Biochemist: What surface does this minibinder cover on the Flavobacterium immunity MXAN-0049 protein domain-containing protein?

Structural biologist: Mostly loops, with aromatic side chains among charged ones. All structures and binding effects here are predictions, with no binder made or measured.

Biochemist: The target sequence is MNITKLWKMNIYKIGSDYENYRFLLPHNDDGLVSTDGTSLIKEWKPCDYTLFKDPRKKTDKRKTDFKASCYYPGVLIIEKSCKDIFTKLSENSIEYLEINTPELINFFYVANIIKSVNTIEYEGLSQENLINSFKNGTIRFKLENIGNKDFFRDKKFSSFYFCTQKFINTINEANITGLRFTIAGIAL

The starting binder, our first template, is MLDLSGFSKYQKLRLEVVKNHAVSEGDSDEEVKEALKIEYEEFERTNSKNGIDLPSFEEVVKYILK

Predicted complex (target, then binder):
Amino acid sequence: MNITKLWKMNIYKIGSDYENYRFLLPHNDDGLVSTDGTSLIKEWKPCDYTLFKDPRKKTDKRKTDFKASCYYPGVLIIEKSCKDIFTKLSENSIEYLEINTPELINFFYVANIIKSVNTIEYEGLSQENLINSFKNGTIRFKLENIGNKDFFRDKKFSSFYFCTQKFINTINEANITGLRFTIAGIAL
Amino acid sequence: MLDLSGFSKYQKLRLEVVKNHAVSEGDSDEEVKEALKIEYEEFERTNSKNGIDLPSFEEVVKYILK
């Protein structure tokens, strides 16, 4: 029985849990990361990342014991102990870029997916409609093109990381804090 | 048509992150503009010392909040 035509799956976009946790940013231009899926490992040199603080506030009382953060969609940062989980969930399509976090005790990496495919149904879709679908959580994804990945990047809409419910369940069961997930659409 | 000319890549990142964070906290457009203005004024001061002109704050806000 070919049940893939009857199957649909929710797809989520990954961001930081801004309400509960602080998150890391590059300290300067040296830490900037392209979000287009280009491999960066060959020329990468460790650089400083520091905690974001809202310029309007004197102090930031949010927690800093996160295991992951995701500033500006598409730049995921993970604590060293999480590497094996993210590698498995991305089907080995990920590279890890070492960073320094002078304000934190633990070691972190920028996690960069370097093998991406077109996962979104683009035919007949204007850029305006794509942006609206993203905001409304109504993007149509191609289940066949996602394959067995639970964590991925789309080749043309590459500034965001997307994930499955299985990814979310795995992250939660492993007590990996710092991320927030919101609906992006459905894979058919 | 105006991009963020005159800003460094890092300055552009800061502006986007400040906006995204304020939006994620449910801030009004006016509250988002206030956060952006603080960042803009620091970047204007820094870039002026290096002879680099920036777009007006109003133009930057239109670009960021579109």
């Amino acid at each position: 029985m070919n049940i893939t035509k009857l199957w649909k799956m929710n797809i989520y976009k990954i961001g930081s849990d801004y309400e509960n946790y602080r998150f890391l940013l590059p300290h300067n231009d040296d830490g900037l990361v392209s979000t287009d899926g280009t491999s960066l490992i060959k020329e990468w040199k460790p650089c400083d990342y520091t905690l974001f603080k809202d310029p309007r506030k004197k102090t930031d009382k949010r927690k800093t014991d996160f295991k992951a953060s995701c500033y500006y969609p598409g730049v995921l940062i993970i604590e060293k102990s999480c590497k094996d989980i993210f590698t498995k969930l991305s089907e080995n399509s990920i590279e890890y870029l070492e960073i320094n976090t002078p304000e934190l005790i633990n070691f972190f990496y920028v996690a960069n997916i370097i093998k991406s495919v077109n996962t979104i149904e683009y035919e007949g879709l204007s850029q305006e409609n794509l942006i609206n679908s993203f905001k409304n959580g109504t993007i149509r994804f191609k289940l066949e093109n996602i394959g067995n990945k639970d964590f991925f990047r789309d080749k043309k809409f590459s500034s965001f990381y997307f994930c499955t419910q299985k990814f979310i369940n795995t992250i939660n069961e492993a007590n990996i804090t710092g991320l927030r997930f919101t609906i992006a659409g459905i894979a058919l | 048509m105006l991009d963020l000319s005159g800003f460094s890549k890092y300055q552009k990142l800061r502006l986007e992150v400040v906006k995204n964070h304020a939006v994620s906290e449910g801030d009004s457009d006016e509250e988002v503009k206030e956060a952006l203005k603080i960042e803009y004024e620091e970047f204007e001061r820094t870039n002026s010392k290096n002879g680099i002109d920036l777009p007006s704050f109003e133009e930057v806000v239109k670009y960021i909040l579109k």

How do they meet?

Structural biologist: The binder's first helix runs from the target's Asp29, across Phe23, Leu25 and Phe52, to Tyr18. Its second helix lies against the target's Pro55 and Arg56.

Biochemist: What does p.Tyr10Phe/p.His21Phe/p.Ser24Trp/p.Asp27Ala do to the binder?

Structural biologist: It is expected to reduce affinity. Phe10 keeps the old contacts, but Phe21, with no polar ring atoms, loses the hydrogen bond to the target's Arg62. Trp24 reaches the target's Glu19, and Ala27 gives up a salt bridge to its Arg56, although binder Glu25 forms one instead. The lost polar contacts may explain the drop.

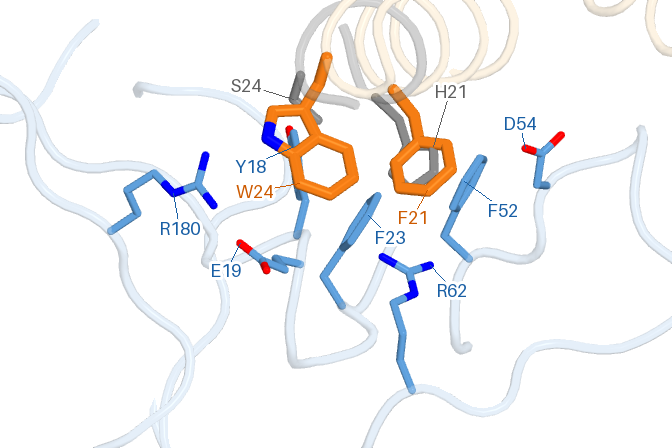
Replacements p.His21Phe/p.Ser24Trp near target Tyr18, Phe52 and Arg62, with old side chains gray, new ones orange and target residues blue. The close-ups each come from a single predicted structure, whose polar contacts are dashed; some don't hold up in repeat predictions, and the text doesn't count them.

Biochemist: And p.Tyr10Phe/p.Leu13Glu/p.Val18Ala/p.Glu25Arg?

Structural biologist: That comes out far behind in the prediction, with no reliable placement. In the template, Leu13 rests on the target's Pro26 and Tyr71, and Val18 on its Phe52 and Pro55. Charging one and shortening the other plausibly weakens the nonpolar contact.

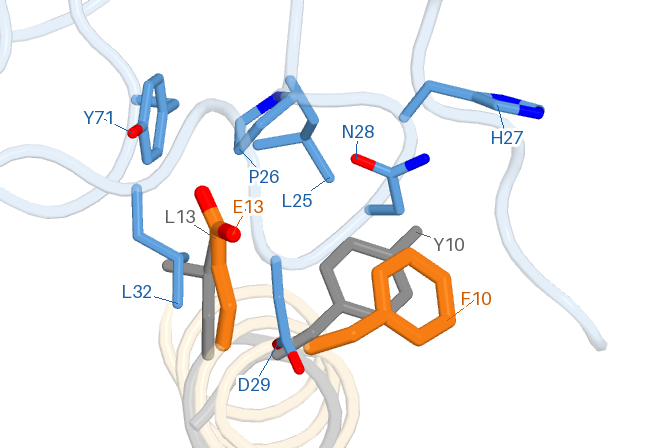
Replacements p.Tyr10Phe/p.Leu13Glu, laid onto the template's pose, near target Pro26, Asp29 and Tyr71.

Biochemist: How about p.Ala22Val/p.Ala35Lys?

Structural biologist: The pair is computed to be unfavorable, and the binder docks differently. Ala35 lies against the target's Arg56, whereas Lys35 ends up on its Phe157, and Val22 finds no lasting partner. Repulsion between lysine and arginine may disfavor the original arrangement.

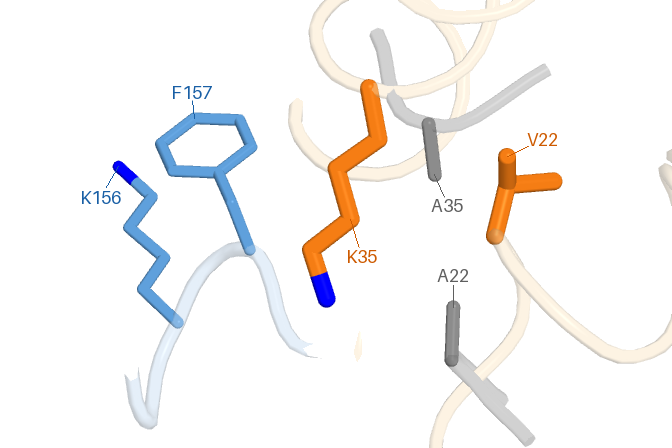
Replacements p.Ala22Val/p.Ala35Lys, with the old binder laid onto the new pose, and target Lys156 and Phe157.

Biochemist: What happens with p.Ser8Tyr/p.Lys9Gln/p.Val17Ser/p.Ala35Arg?

Structural biologist: We expect a weaker binder, again in another pose. Val17 sits among the target's Phe23, Leu25 and Phe52, but the polar Ser17 only grazes its Thr35. Tyr8 now occupies the target's Phe52 and Pro55, Gln9 leaves its Leu32, and Arg35 moves to its Lys156. Losing the nonpolar valine or adding the positive charge could each prompt the move.

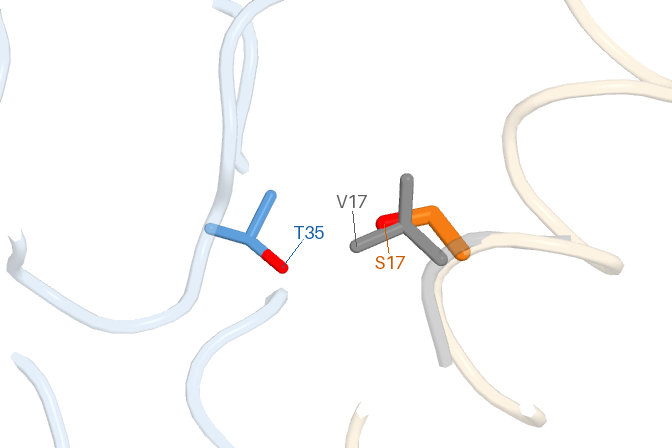
Replacement p.Val17Ser near target Thr35, with the old binder laid onto the new pose.

Biochemist: Where does p.Tyr10Leu/p.Leu13Ala/p.Ala22Asn/p.Glu25Ala land?

Structural biologist: Far behind the template in the prediction. Leu10 loses the backbone hydrogen bond to the target's Asp29, and Ala13 is too short for its Pro26 and Tyr71. Ala25 drops a salt bridge to the target's Lys57, while Asn22 adds little. The losses probably accumulate along the helix.

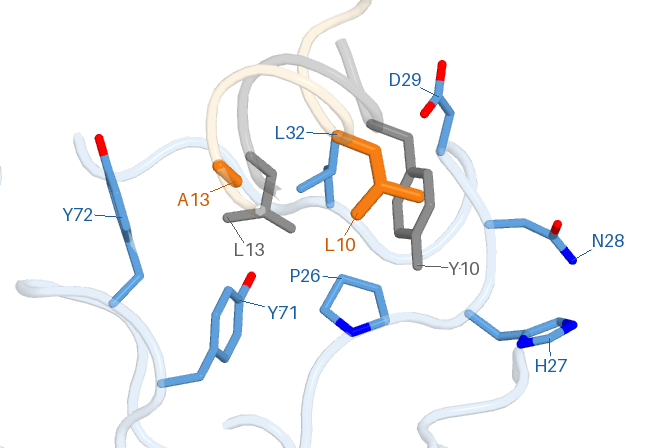
Replacements p.Tyr10Leu/p.Leu13Ala near target Pro26, Asp29 and Tyr71.

Biochemist: What about p.Glu16Asp/p.Val17Phe/p.Val18Ile/p.Ala35Tyr?

Structural biologist: It is computed to be strongly unfavorable, and no dependable pose emerges. In the template, both valines touch the target's Phe52, Ala35 touches its Arg56, and Glu16 its Tyr72. Larger side chains at 17, 18 and 35 may hold the helices off the surface, but that is an inference.

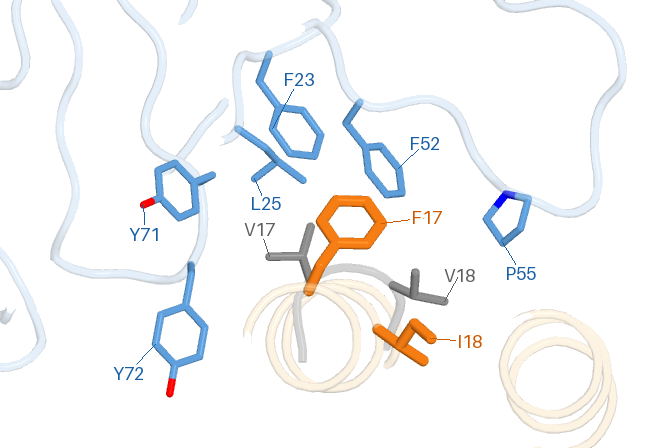
Replacements p.Val17Phe/p.Val18Ile, laid onto the template's pose, near target Phe23, Leu25, Phe52 and Pro55.

Biochemist: And p.Leu13Phe/p.Arg14Glu/p.His21Met/p.Ala22Gln?

Structural biologist: Expect a much weaker binder, with its position uncertain. Methionine has neither the ring that His21 sets among the target's aromatics nor its nitrogen for bonding to Arg62. Leu13 and Arg14, which rest on the target's Pro26 and Phe52 respectively, also change, so the cause stays open.

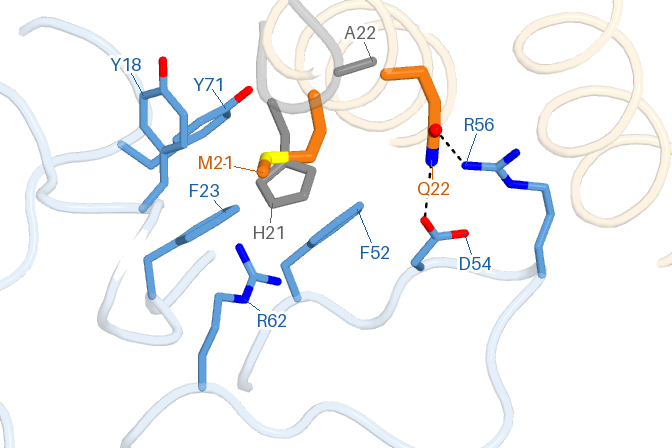
Replacements p.His21Met/p.Ala22Gln near target Phe23, Phe52, Arg56 and Arg62.

Biochemist: How does p.Val18Leu/p.Asp27Tyr/p.Ala35Thr/p.Glu39Ile fare?

Structural biologist: It is expected to reduce affinity sharply, and it cannot be placed with confidence. All four original residues contact the target's Pro55 or Arg56. Tyrosine cannot make Asp27's salt bridge, and the extra bulk at 18 and 35 may crowd that loop.

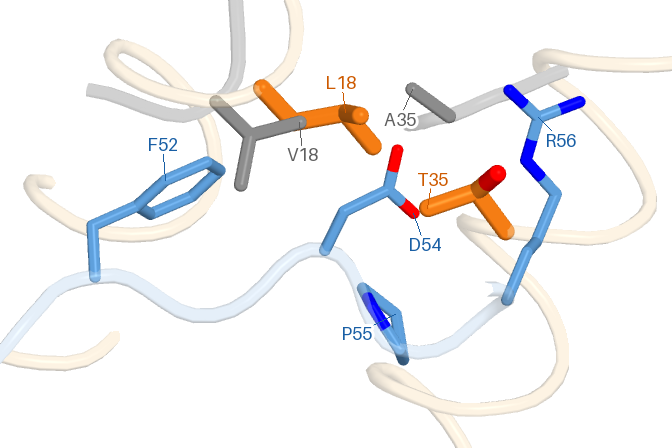
Replacements p.Val18Leu/p.Ala35Thr near target Phe52, Pro55 and Arg56.

Biochemist: What does p.Tyr10Val/p.His21Tyr do?

Structural biologist: It is expected to enhance affinity, and it becomes the template. Val10 keeps the backbone hydrogen bond to the target's Asp29 and adds contact with its Pro26 and Leu32, while binder Lys9 also bonds to Asp29. Tyr21 retains the hydrogen bond to the target's Arg62 and gains a backbone one to its Tyr71. The smaller valine may let the helix settle, with tyrosine supplying both ring and polar group, but their shares cannot be separated.

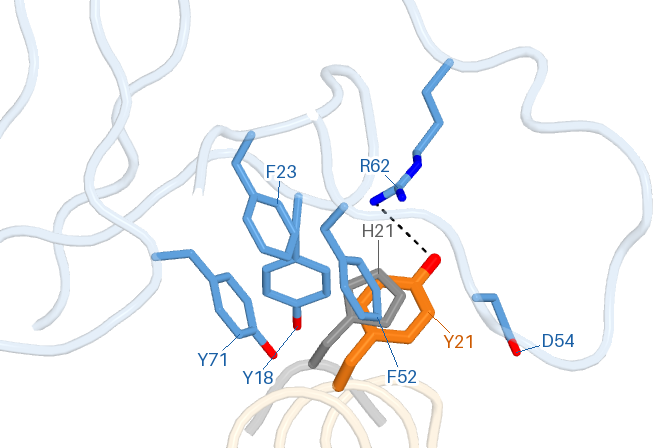
Replacement p.His21Tyr among target Phe23, Phe52, Arg62 and Tyr71.

Biochemist: On that template, what about p.Lys9Arg/p.Val18Ala/p.Ser24Glu/p.Ile38Thr?

Structural biologist: This round comes out behind in the prediction. Arg9 matches the lysine's contacts, and Glu24 gains a hydrogen bond to the target's Tyr71. Thr38 bonds to the backbone of the target's Pro55 but leaves Arg56, as do binder Glu31 and Glu34, and Ala18 no longer reaches Pro55. A looser hold on that loop seems to outweigh the new bonds.

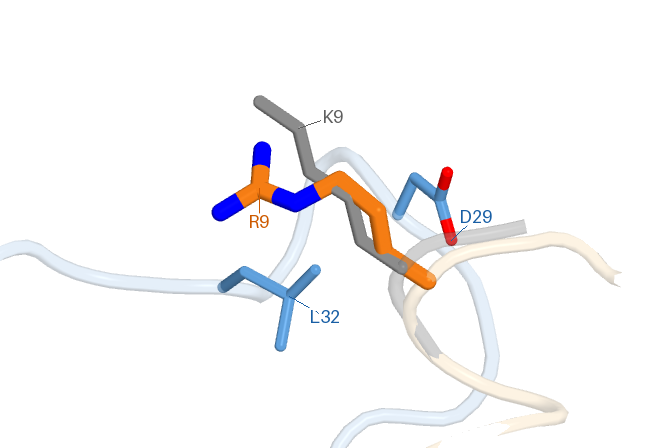
Replacement p.Lys9Arg beside target Asp29 and Leu32.

Biochemist: And p.Ser5Glu/p.Ser24Glu/p.Glu25Arg/p.Leu65Met?

Structural biologist: That set is computed to be favorable, so all four replacements enter the template. Glu24 keeps serine's contact with the target's Tyr18 and again accepts a hydrogen bond from its Tyr71, this time with binder Val18 and Ile38 intact. That is the likeliest gain, though it is not isolated. Glu5 and Met65 have no stable target contacts, and Arg25 sits near the target's like-charged Lys57, which does not explain an improvement.

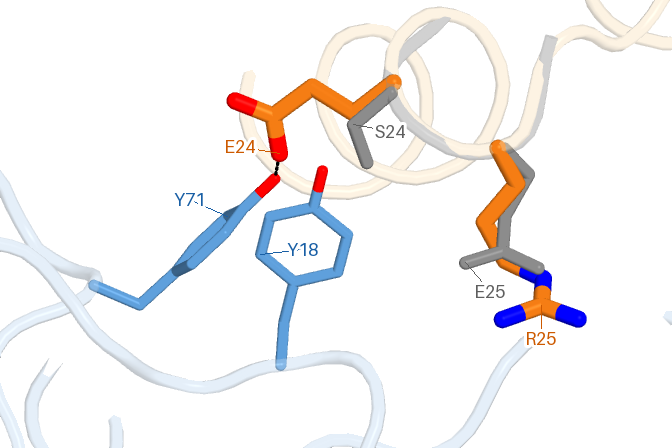
Replacements p.Ser24Glu/p.Glu25Arg, shown with target Tyr18 and Tyr71.

Biochemist: What comes of p.Glu24Tyr/p.Asp27Val/p.Ala35Leu/p.Ile38Val?

Structural biologist: A much weaker binder is expected. Tyr24 trades the hydrogen bond to the target's Tyr71 for one to its Arg180. Val27 loses the salt bridge to the target's Arg56, and Val38 falls short of that arginine. Leu35 adds contact with the target's Pro55, apparently too little to compensate.

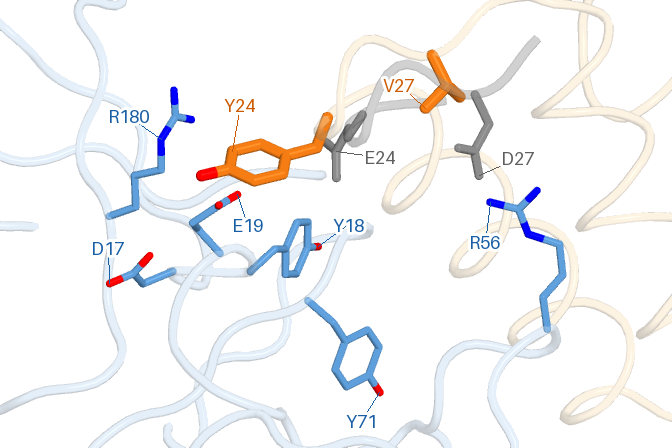
Replacements p.Glu24Tyr/p.Asp27Val near target Tyr18, Arg56, Tyr71 and Arg180.

Biochemist: How about p.Val10Leu/p.Tyr21Ala?

Structural biologist: The prediction puts it behind the template. Ala21 still touches the target's aromatics but makes no hydrogen bond to its Arg62 or Tyr71, and binder Glu24 loses its own bond to Tyr71. With Leu10, the backbone bonds from positions 9 and 10 to the target's Asp29 disappear. Both ends of the contact appear loosened.

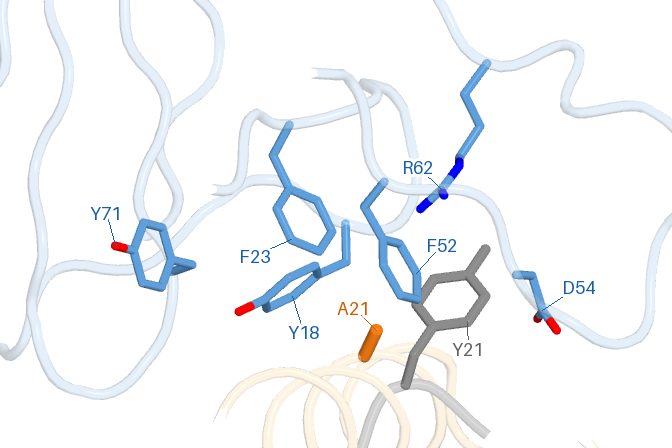
Replacement p.Tyr21Ala near target Phe23, Phe52, Arg62 and Tyr71.

Biochemist: And p.Val18Trp/p.Glu24Phe?

Structural biologist: Those are computed to be strongly unfavorable. Trp18 extends to the target's Asp54 and Arg56, yet binder Tyr21 loses both the target's Phe23 and the hydrogen bond to its Arg62. Phe24 cannot make glutamate's bond to the target's Tyr71. The bulky rings may shift the helix, so touching more residues need not mean fitting better.

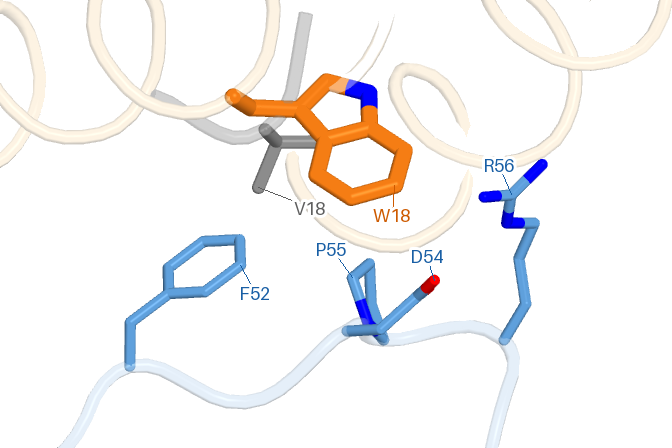
Replacement p.Val18Trp against target Phe52, Asp54, Pro55 and Arg56.

Biochemist: What about p.Asp3Lys/p.Ala22Val?

Structural biologist: It comes out about level in the prediction, and the template stands. Position 3 stays off the target. Val22 rests on the target's Arg56, which alanine only brushes, while binder Glu31 loses its backbone bond there. This tolerance points to Lys35 as the trouble in the earlier round with Val22, although the templates differ.

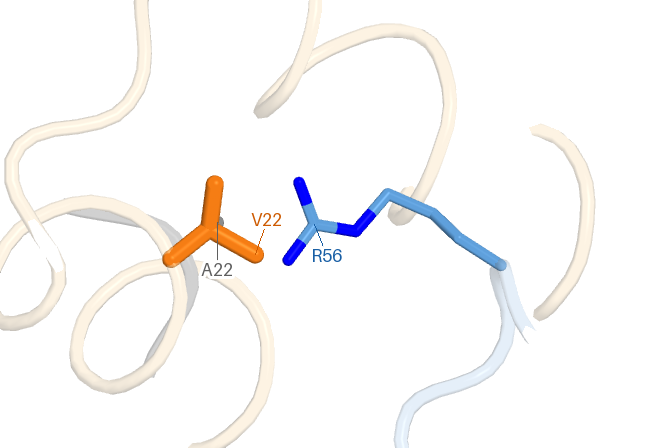
Replacement p.Ala22Val beside target Arg56.

Biochemist: Which design is best overall?

Structural biologist: The one carrying p.Ser5Glu/p.Tyr10Val/p.His21Tyr/p.Ser24Glu/p.Glu25Arg/p.Leu65Met. It comes out far ahead of the start in the prediction, with a confidently modelled interface.

Its sequence is MLDLEGFSKVQKLRLEVVKNYAVERGDSDEEVKEALKIEYEEFERTNSKNGIDLPSFEEVVKYIMK

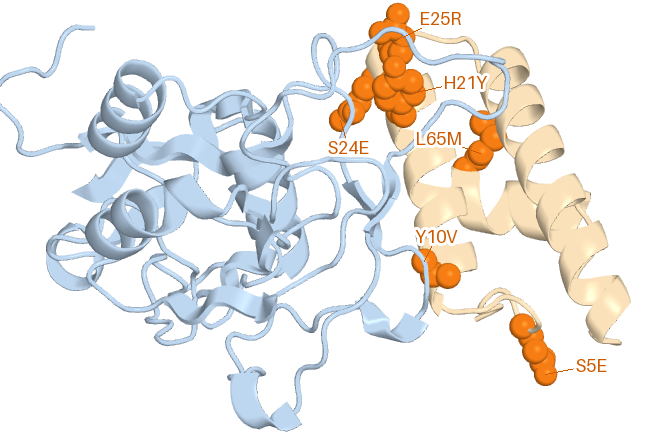
The final complex, with the target pale blue, the binder pale orange and side chains that differ from the start as orange spheres.

Biochemist: So what does this target want from a binder?

Structural biologist: The predictions favor a closely fitting first helix. Its nonpolar middle has Leu13 on the target's Pro26, and Val17 and Val18 on its Phe52. At one end, a compact Val10 accompanies backbone bonds to the target's Asp29. At the other, they favor a ring that can hydrogen-bond, Tyr21, facing the target's Arg62, and an acidic Glu24 reaching its Tyr71. Around the target's Pro55 and Arg56, they favor an acidic Asp27, a small Ala35 and a nonpolar Ile38.

They disfavor resizing the valines at 17 and 18, shortening or charging 13, removing the polar ring at 21, placing an aromatic at 24, and adding bulk or positive charge at 35. Since every replacement comes with others, these position-by-position preferences remain inferences.